The target is a dTDP-4-dehydrorhamnose 3,5-epimerase-like protein from Pseudomonadota.

Target sequence: MVWRNSYLPTERFAYQVPQYADPRGVFVEMLKTPDCGQFSCFTAHPGITRGGHYHHTKTEKFLVIKGQALFRFRHLLTDERVELRTSGDKPQVVDTIPGWAHDITNVGTDEMVVVLWANEVFDREKPDTVGCGV

Starting binder sequence: SRERELRRYRRERRSARAFAAYLRDIIRRKRRGEVSSEAERIASLEALELFLRDMERFIEELDRILQ

A model of the two together, with the target as the first chain:
Amino acid sequence: MVWRNSYLPTERFAYQVPQYADPRGVFVEMLKTPDCGQFSCFTAHPGITRGGHYHHTKTEKFLVIKGQALFRFRHLLTDERVELRTSGDKPQVVDTIPGWAHDITNVGTDEMVVVLWANEVFDREKPDTVGCGV
Amino acid sequence: SRERELRRYRRERRSARAFAAYLRDIIRRKRRGEVSSEAERIASLEALELFLRDMERFIEELDRILQ
Repeated sequence: MVWRNSYLPTERFAYQVPQYADPRGVFVEMLKTPDCGQFSCFTAHPGITRGGHYHHTKTEKFLVIKGQALFRFRHLLTDERVELRTSGDKPQVVDTIPGWAHDITNVGTDEMVVVLWANEVFDREKPDTVGCGV
Repeated sequence: SRERELRRYRRERRSARAFAAYLRDIIRRKRRGEVSSEAERIASLEALELFLRDMERFIEELDRILQ
């Protein structure tokens, strides 16, 4: 370990991150700064679908690190639909782009674990996440 | 406007570069067995390196747009 900067008090070397648990699984905000965007991790039990929304300008990159996932996308204007399967065993970065509704379903038998990066931090005054069926 | 669009791309590039640096740190720590979270433990080095390479390609695309 490299001890390069000690301006932080020792009780601040580690800090808790926001964690939200519900019947679908757990969501953790691992890194959230204006400079890095938002890096998060969530889990989903077998059969659970998360998402079901679109963004006007935000882009997200998903990486399934454990389990079996089905991503679904629907273009809001043309109604074009795309499905994509990924897994922790054969990882792929899945991009979401503005103007497509998207969700992700755990289609396996074990817990699914997913990490994601969003290019923008959630702005409470100008939210860019809109609930929408896929 | 074009100016607003370019500002968005520049902000996105800055954010992507910062995240790529963060991924490099995670990968470096994981190679030494020094994970700090469950996600870092579960994610294979292969998966993390793939994410980093994707971010690097994304940054290159933004560089081309902003030339």

Every structure and binding change described here is a computational prediction, not an experimental observation.

The first variant carries F19→W in the binder's first helix, where F19 rests against the target's F39 and W117. When introduced, this mutation is predicted to impair binding severely. No reliable bound structure emerges, so the starting binder remains the best design so far. Tryptophan keeps the aromatic character, but its larger double ring may not fit beside the two target rings.

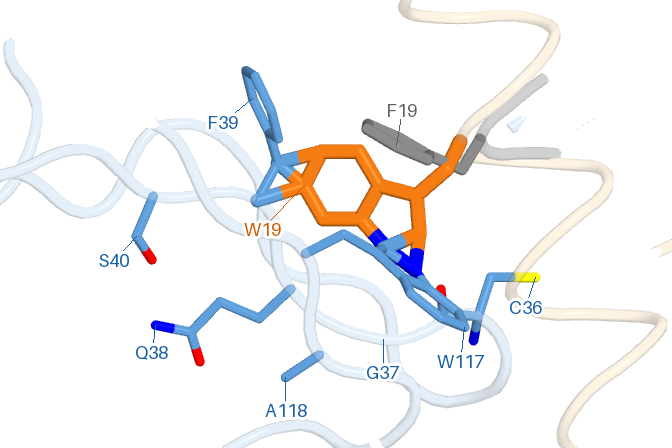
F19→W near the target's F39 and W117, with the old side chain gray, the new one orange and target residues blue. Only one of the repeated predictions is pictured each time, with dashes for its possible hydrogen bonds; only those that persist from model to model count as bonds in the text.

Next come R8→Y and F51→G. The binder's R8 touches the target's T57, while F51, in the third helix, lies against the target's K61, L63 and V93. What the pair does to predicted binding is weaken it greatly, leaving the binder's position uncertain. Glycine removes a large nonpolar surface and favors helices poorly, a plausible cause, though R8→Y may contribute.

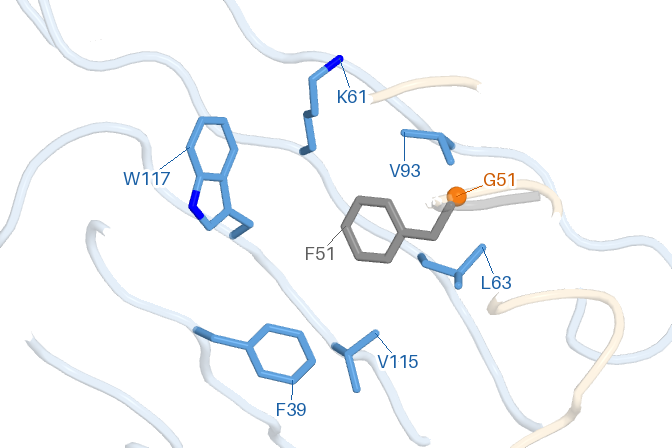
F51→G, overlaid on the earlier pose, with the target's K61, L63 and V93.

R8→A, A39→L and L50→W change residues that meet the target at T57, at M30 and C41, and at Q92 and V93, respectively. Carrying all three, the binder is predicted to bind far worse than the best design so far. It has no dependable placement. Two side chains grow considerably, so crowding is possible, but no single mutation can be blamed.

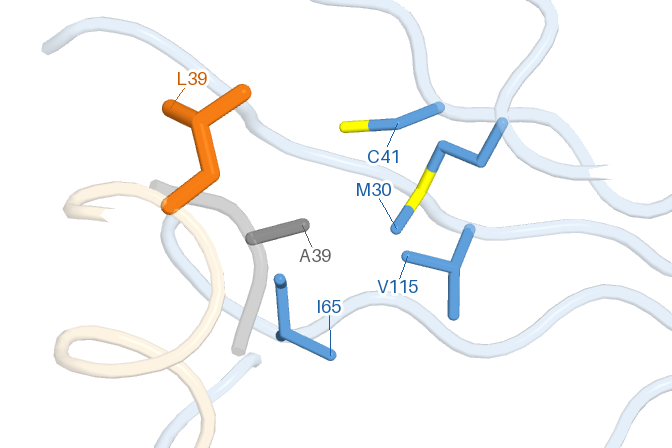
A39→L, overlaid on the earlier pose, with the target's M30 and C41.

A39→S alone alters the second-helix alanine that sits against the target's M30 and C41. Versus the best design so far, this variant is predicted to be much the weaker binder, with no trustworthy complex. Serine adds only a hydroxyl, which suggests a problem of polarity: burying that group among nonpolar side chains costs hydrogen bonds to water.

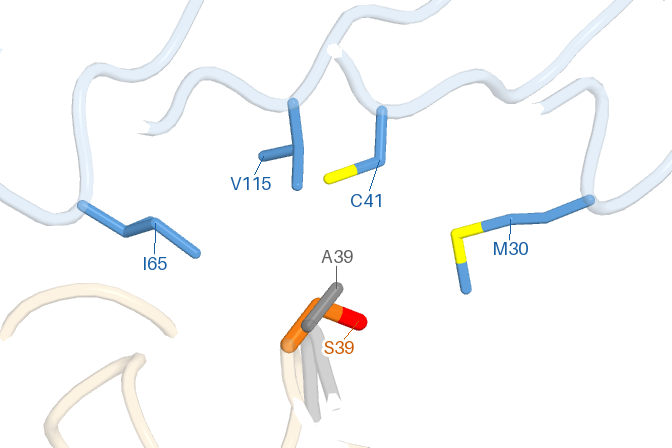
A39→S beside the target's M30 and C41.

Y22→H and M55→G replace a binder tyrosine lying on the target's L31 and F39 and a methionine lying on its K61 and W117. Together they are predicted to impair binding sharply, and the binding geometry is unresolved. Both shrink side chains that cover greasy surface, so lost packing at either site could be responsible.

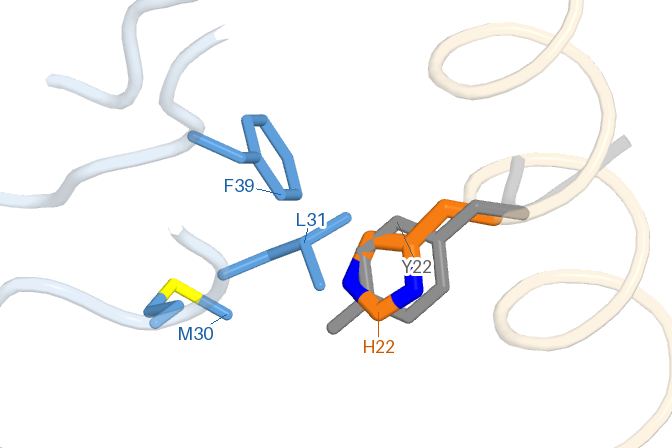
Y22→H near the target's L31 and F39.

S15→W and A18→M enlarge two first-helix residues. S15 hydrogen-bonds to the target backbone at C36 and G37, and A18 touches the target's C36. Their computed effect is to weaken binding greatly, with no clear bound arrangement. Tryptophan cannot reproduce serine's short reach to the backbone, and either bulky replacement might push the helix away.

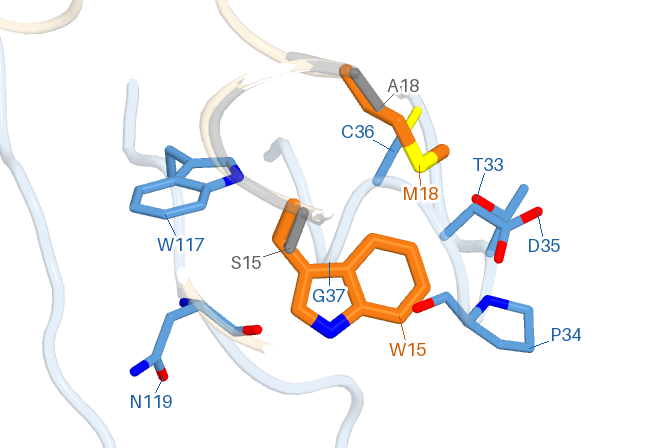
S15→W and A18→M, overlaid on the earlier pose, with the target's C36 and G37.

F19→Y comes with D54→A. F19 contacts the target's F39 and W117; D54 forms a salt bridge with the target's K61, touches its V93 and lies near its like-charged D95. With both mutations, the binder is expected to bind far worse, and it cannot be placed reliably. Any relief of repulsion from D95 may be outweighed by losing the salt bridge or burying tyrosine's hydroxyl.

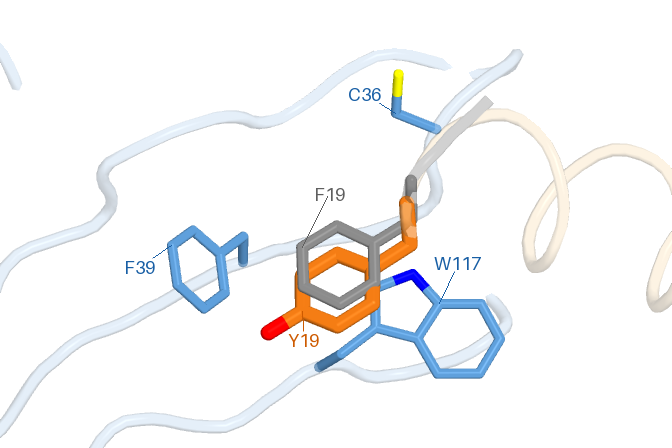
F19→Y, overlaid on the earlier pose, with the target's F39 and W117.

A47→M and F51→L affect the third helix, where A47 meets the target's P91 and F51 its K61, L63 and V93. Against the best design so far, this variant is predicted to be a far weaker binder, with an uncertain pose. Both replacements are nonpolar, so shape probably matters as well as hydrophobicity.

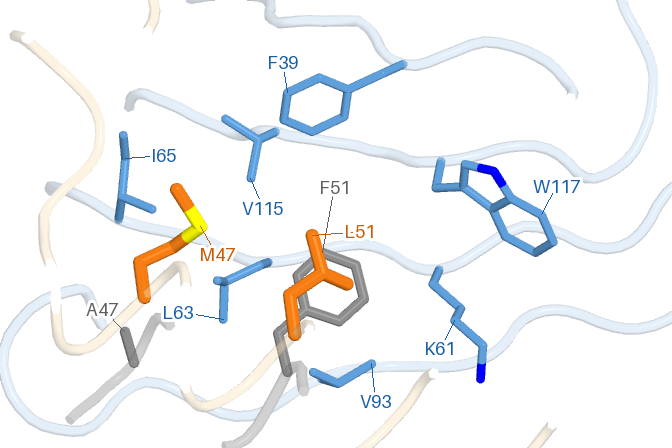
F51→L and A47→M near the target's K61, L63 and V93.

Y22→E, I42→L and M55→W involve all three helices. The old residues touch the target at L31 and F39, at I65, K66 and V113, and at K61 and W117, respectively. Introduced together, they are predicted to damage binding badly, and no credible complex results. A charge against nonpolar surface is one suspect, and tryptophan's bulk another.

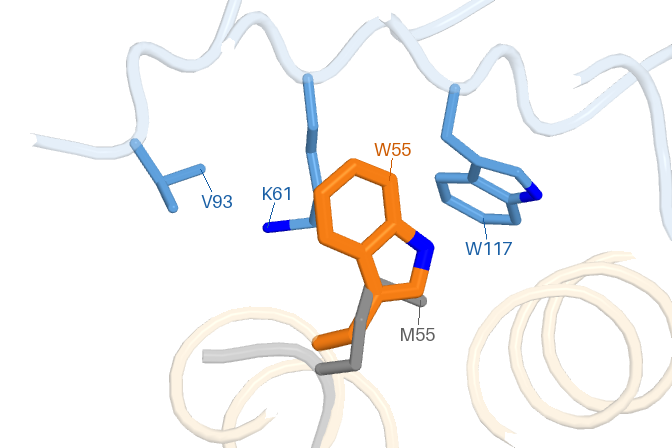
M55→W, overlaid on the earlier pose, with the target's K61 and W117.

The next variant combines E12→Q, R14→F and A43→V. E12 hydrogen-bonds to the target's T59 and N119, R14 grazes its D35, and A43, in a binder loop, touches its I65. What these do to modelled binding is weaken it greatly, leaving the interface undefined. Neutral glutamine may accept hydrogen bonds less well than glutamate, but the three effects cannot be separated here.

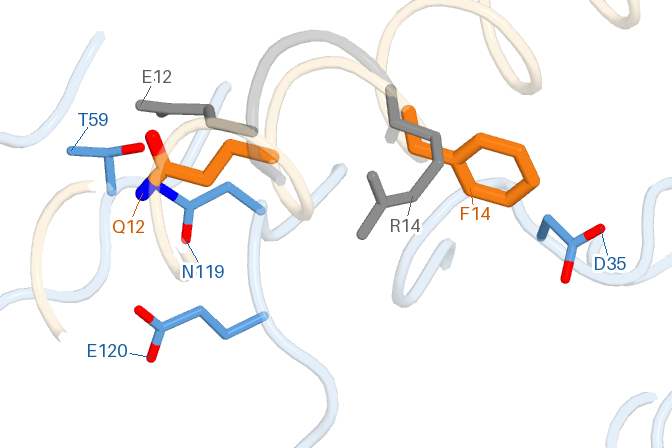
E12→Q and R14→F near the target's D35, T59 and N119.

L50→I changes the binder leucine resting on the target's Q92 and V93. Carrying it, the binder is predicted to bind better, and this variant becomes the best design so far. I50 now contacts the target's P91 instead. Isoleucine has leucine's size but branches closer to the backbone, which may suit this target loop better.

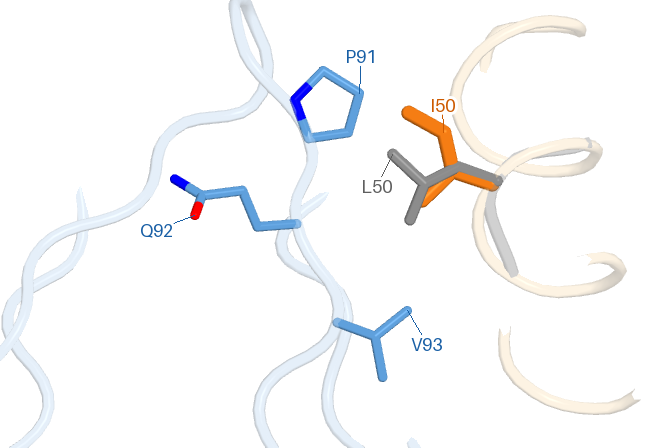
L50→I beside the target's P91, Q92 and V93.

With I50 retained, F51→Y, D54→H and F58→Q alter three binder residues that all contact the target's K61: D54 through its salt bridge, and the phenylalanines through packing, with F58 also reaching the target's W117. Versus the best design so far, this is predicted to be a much weaker binder, without a dependable pose. Lysine offers a charged tip and a nonpolar stem, and these mutations plausibly spoil the match to both.

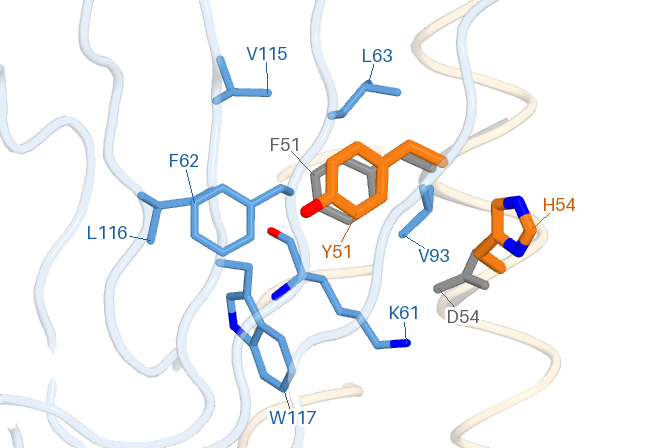
F51→Y and D54→H, overlaid on the earlier pose, with the target's K61, L63 and V93.

A43→V now appears alone, replacing the loop alanine against the target's I65. This mutation is predicted to impair binding severely. V43 contacts the target's M30 and V115, and the interface rearranges. The binder's S15 gains a hydrogen bond to the target's N119 backbone, and F51 reaches the target's F39 and W117. Meanwhile, the binder's A16, A39 and I42 lose the target's W117, C41 and I65, respectively. The extra bulk apparently shifts the binder, showing that new contacts need not mean a better fit.

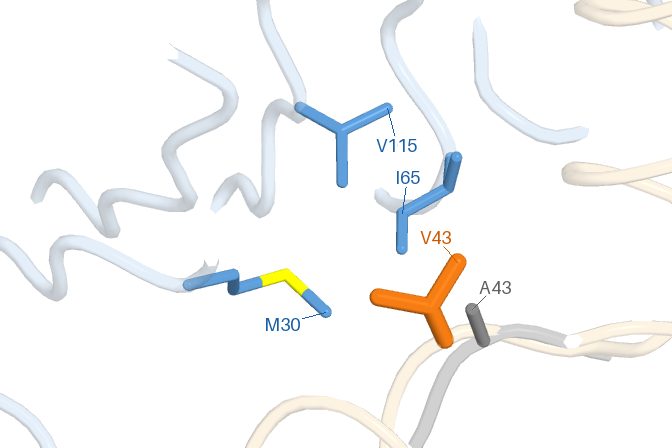
A43→V, with the old binder overlaid on the new pose, near the target's M30, I65 and V115.

E12→Q, A16→D and F19→Y all fall in the first helix. In the best design so far, E12 hydrogen-bonds to the target's N119, A16 touches its W117, and F19 meets its C36, F39 and W117. Their predicted effect is to weaken binding greatly, with no reliable placement. Aspartate and tyrosine both bring polar groups toward W117, where burial could be costly.

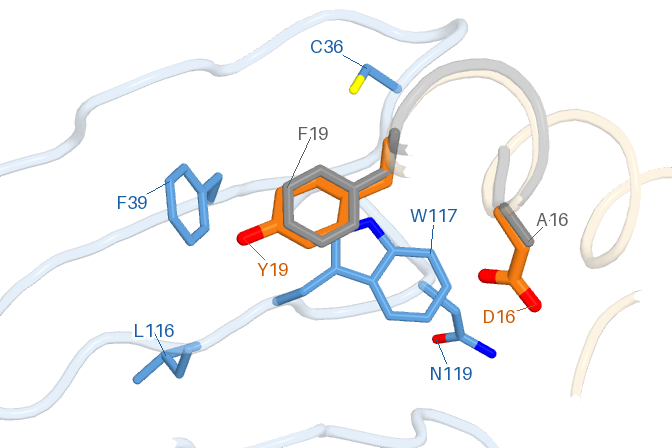
F19→Y and A16→D, overlaid on the earlier pose, with the target's F39 and W117.

A47→N, D54→I and F58→W replace residues that respectively touch the target's P91, pair with its K61, and cover its K61 and W117. So mutated, the binder is expected to bind far worse, and its pose is unresolved. Every variant lacking D54 fares poorly, consistent with a useful salt bridge, although none changes D54 alone.

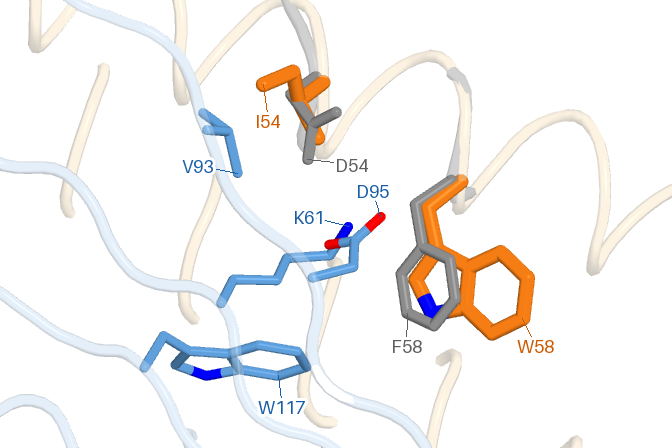
D54→I and F58→W, overlaid on the earlier pose, with the target's K61, D95 and W117.

R14→A, A18→G and E49→R come together. R14 only brushes the target's D35, A18 rests on its C36, and E49 has no persistent target contact. Versus the best design so far, this variant is predicted to be the stronger binder, so all three mutations carry forward. A14 still grazes the target's D35, G18 lightly touches its D35 and C36, and R49 makes no lasting contact. These contacts do not explain the gain.

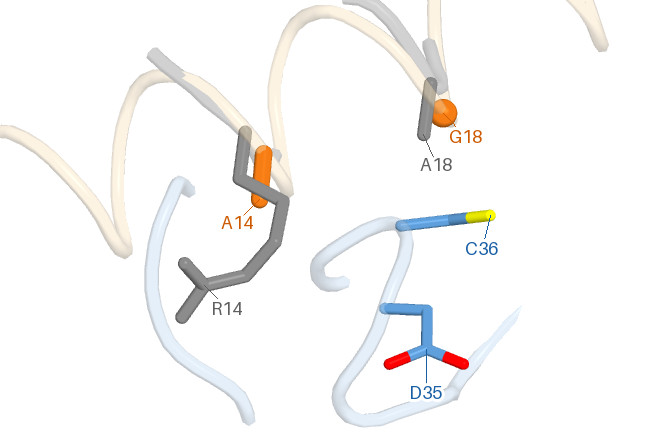
A18→G and R14→A beside the target's D35 and C36.

A14→R restores the original arginine where alanine skims the target's D35, and A39→V enlarges the residue against the target's M30 and C41. Introduced together, they are predicted to improve binding, and both are kept. R14 now forms a salt bridge with the target's D35, while V39 retains alanine's partners. The binder's S15 gains a hydrogen bond to the target's P34 backbone, E46 picks up the target's P91, and I42 loses the target's V113. Either the charge pair or fuller nonpolar packing could account for the improvement.

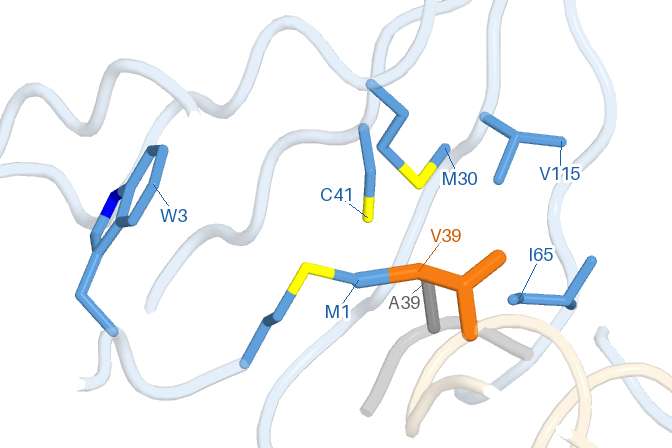
A39→V beside the target's M30 and C41.

This variant is the best overall. It differs from the start by A18→G, A39→V, E49→R and L50→I, and is predicted to bind far better, with a confidently modelled interface.

Final binder sequence: SRERELRRYRRERRSARGFAAYLRDIIRRKRRGEVSSEVERIASLEALRIFLRDMERFIEELDRILQ

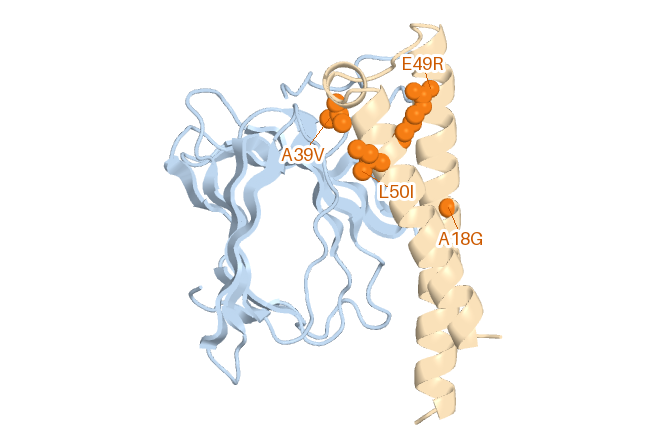
The final complex, with the target pale blue, the binder pale orange and side chains that differ from the start as orange spheres.

The predictions favor a closely fitted nonpolar core. The binder's A16, F19, Y22, M55 and F58 cover the target's L31, F39, W117 and K61, while F51 lies on the target's K61, L63 and V93. Small nonpolar residues suit binder positions 39 and 43, with valine accommodated at 39 and alanine preferred at 43, and isoleucine suits position 50 beside the target's P91. Around this core, the favored design pairs R14 with the target's D35 and D54 with its K61, and makes hydrogen bonds from E12 to the target's T59 and N119 and from S15 to its backbone, though none of these is tested alone. The clearest things to avoid, according to single-mutation predictions, are tryptophan at 19, serine at 39 and valine at 43. The combined variants also caution against stripping core side chains or making them polar.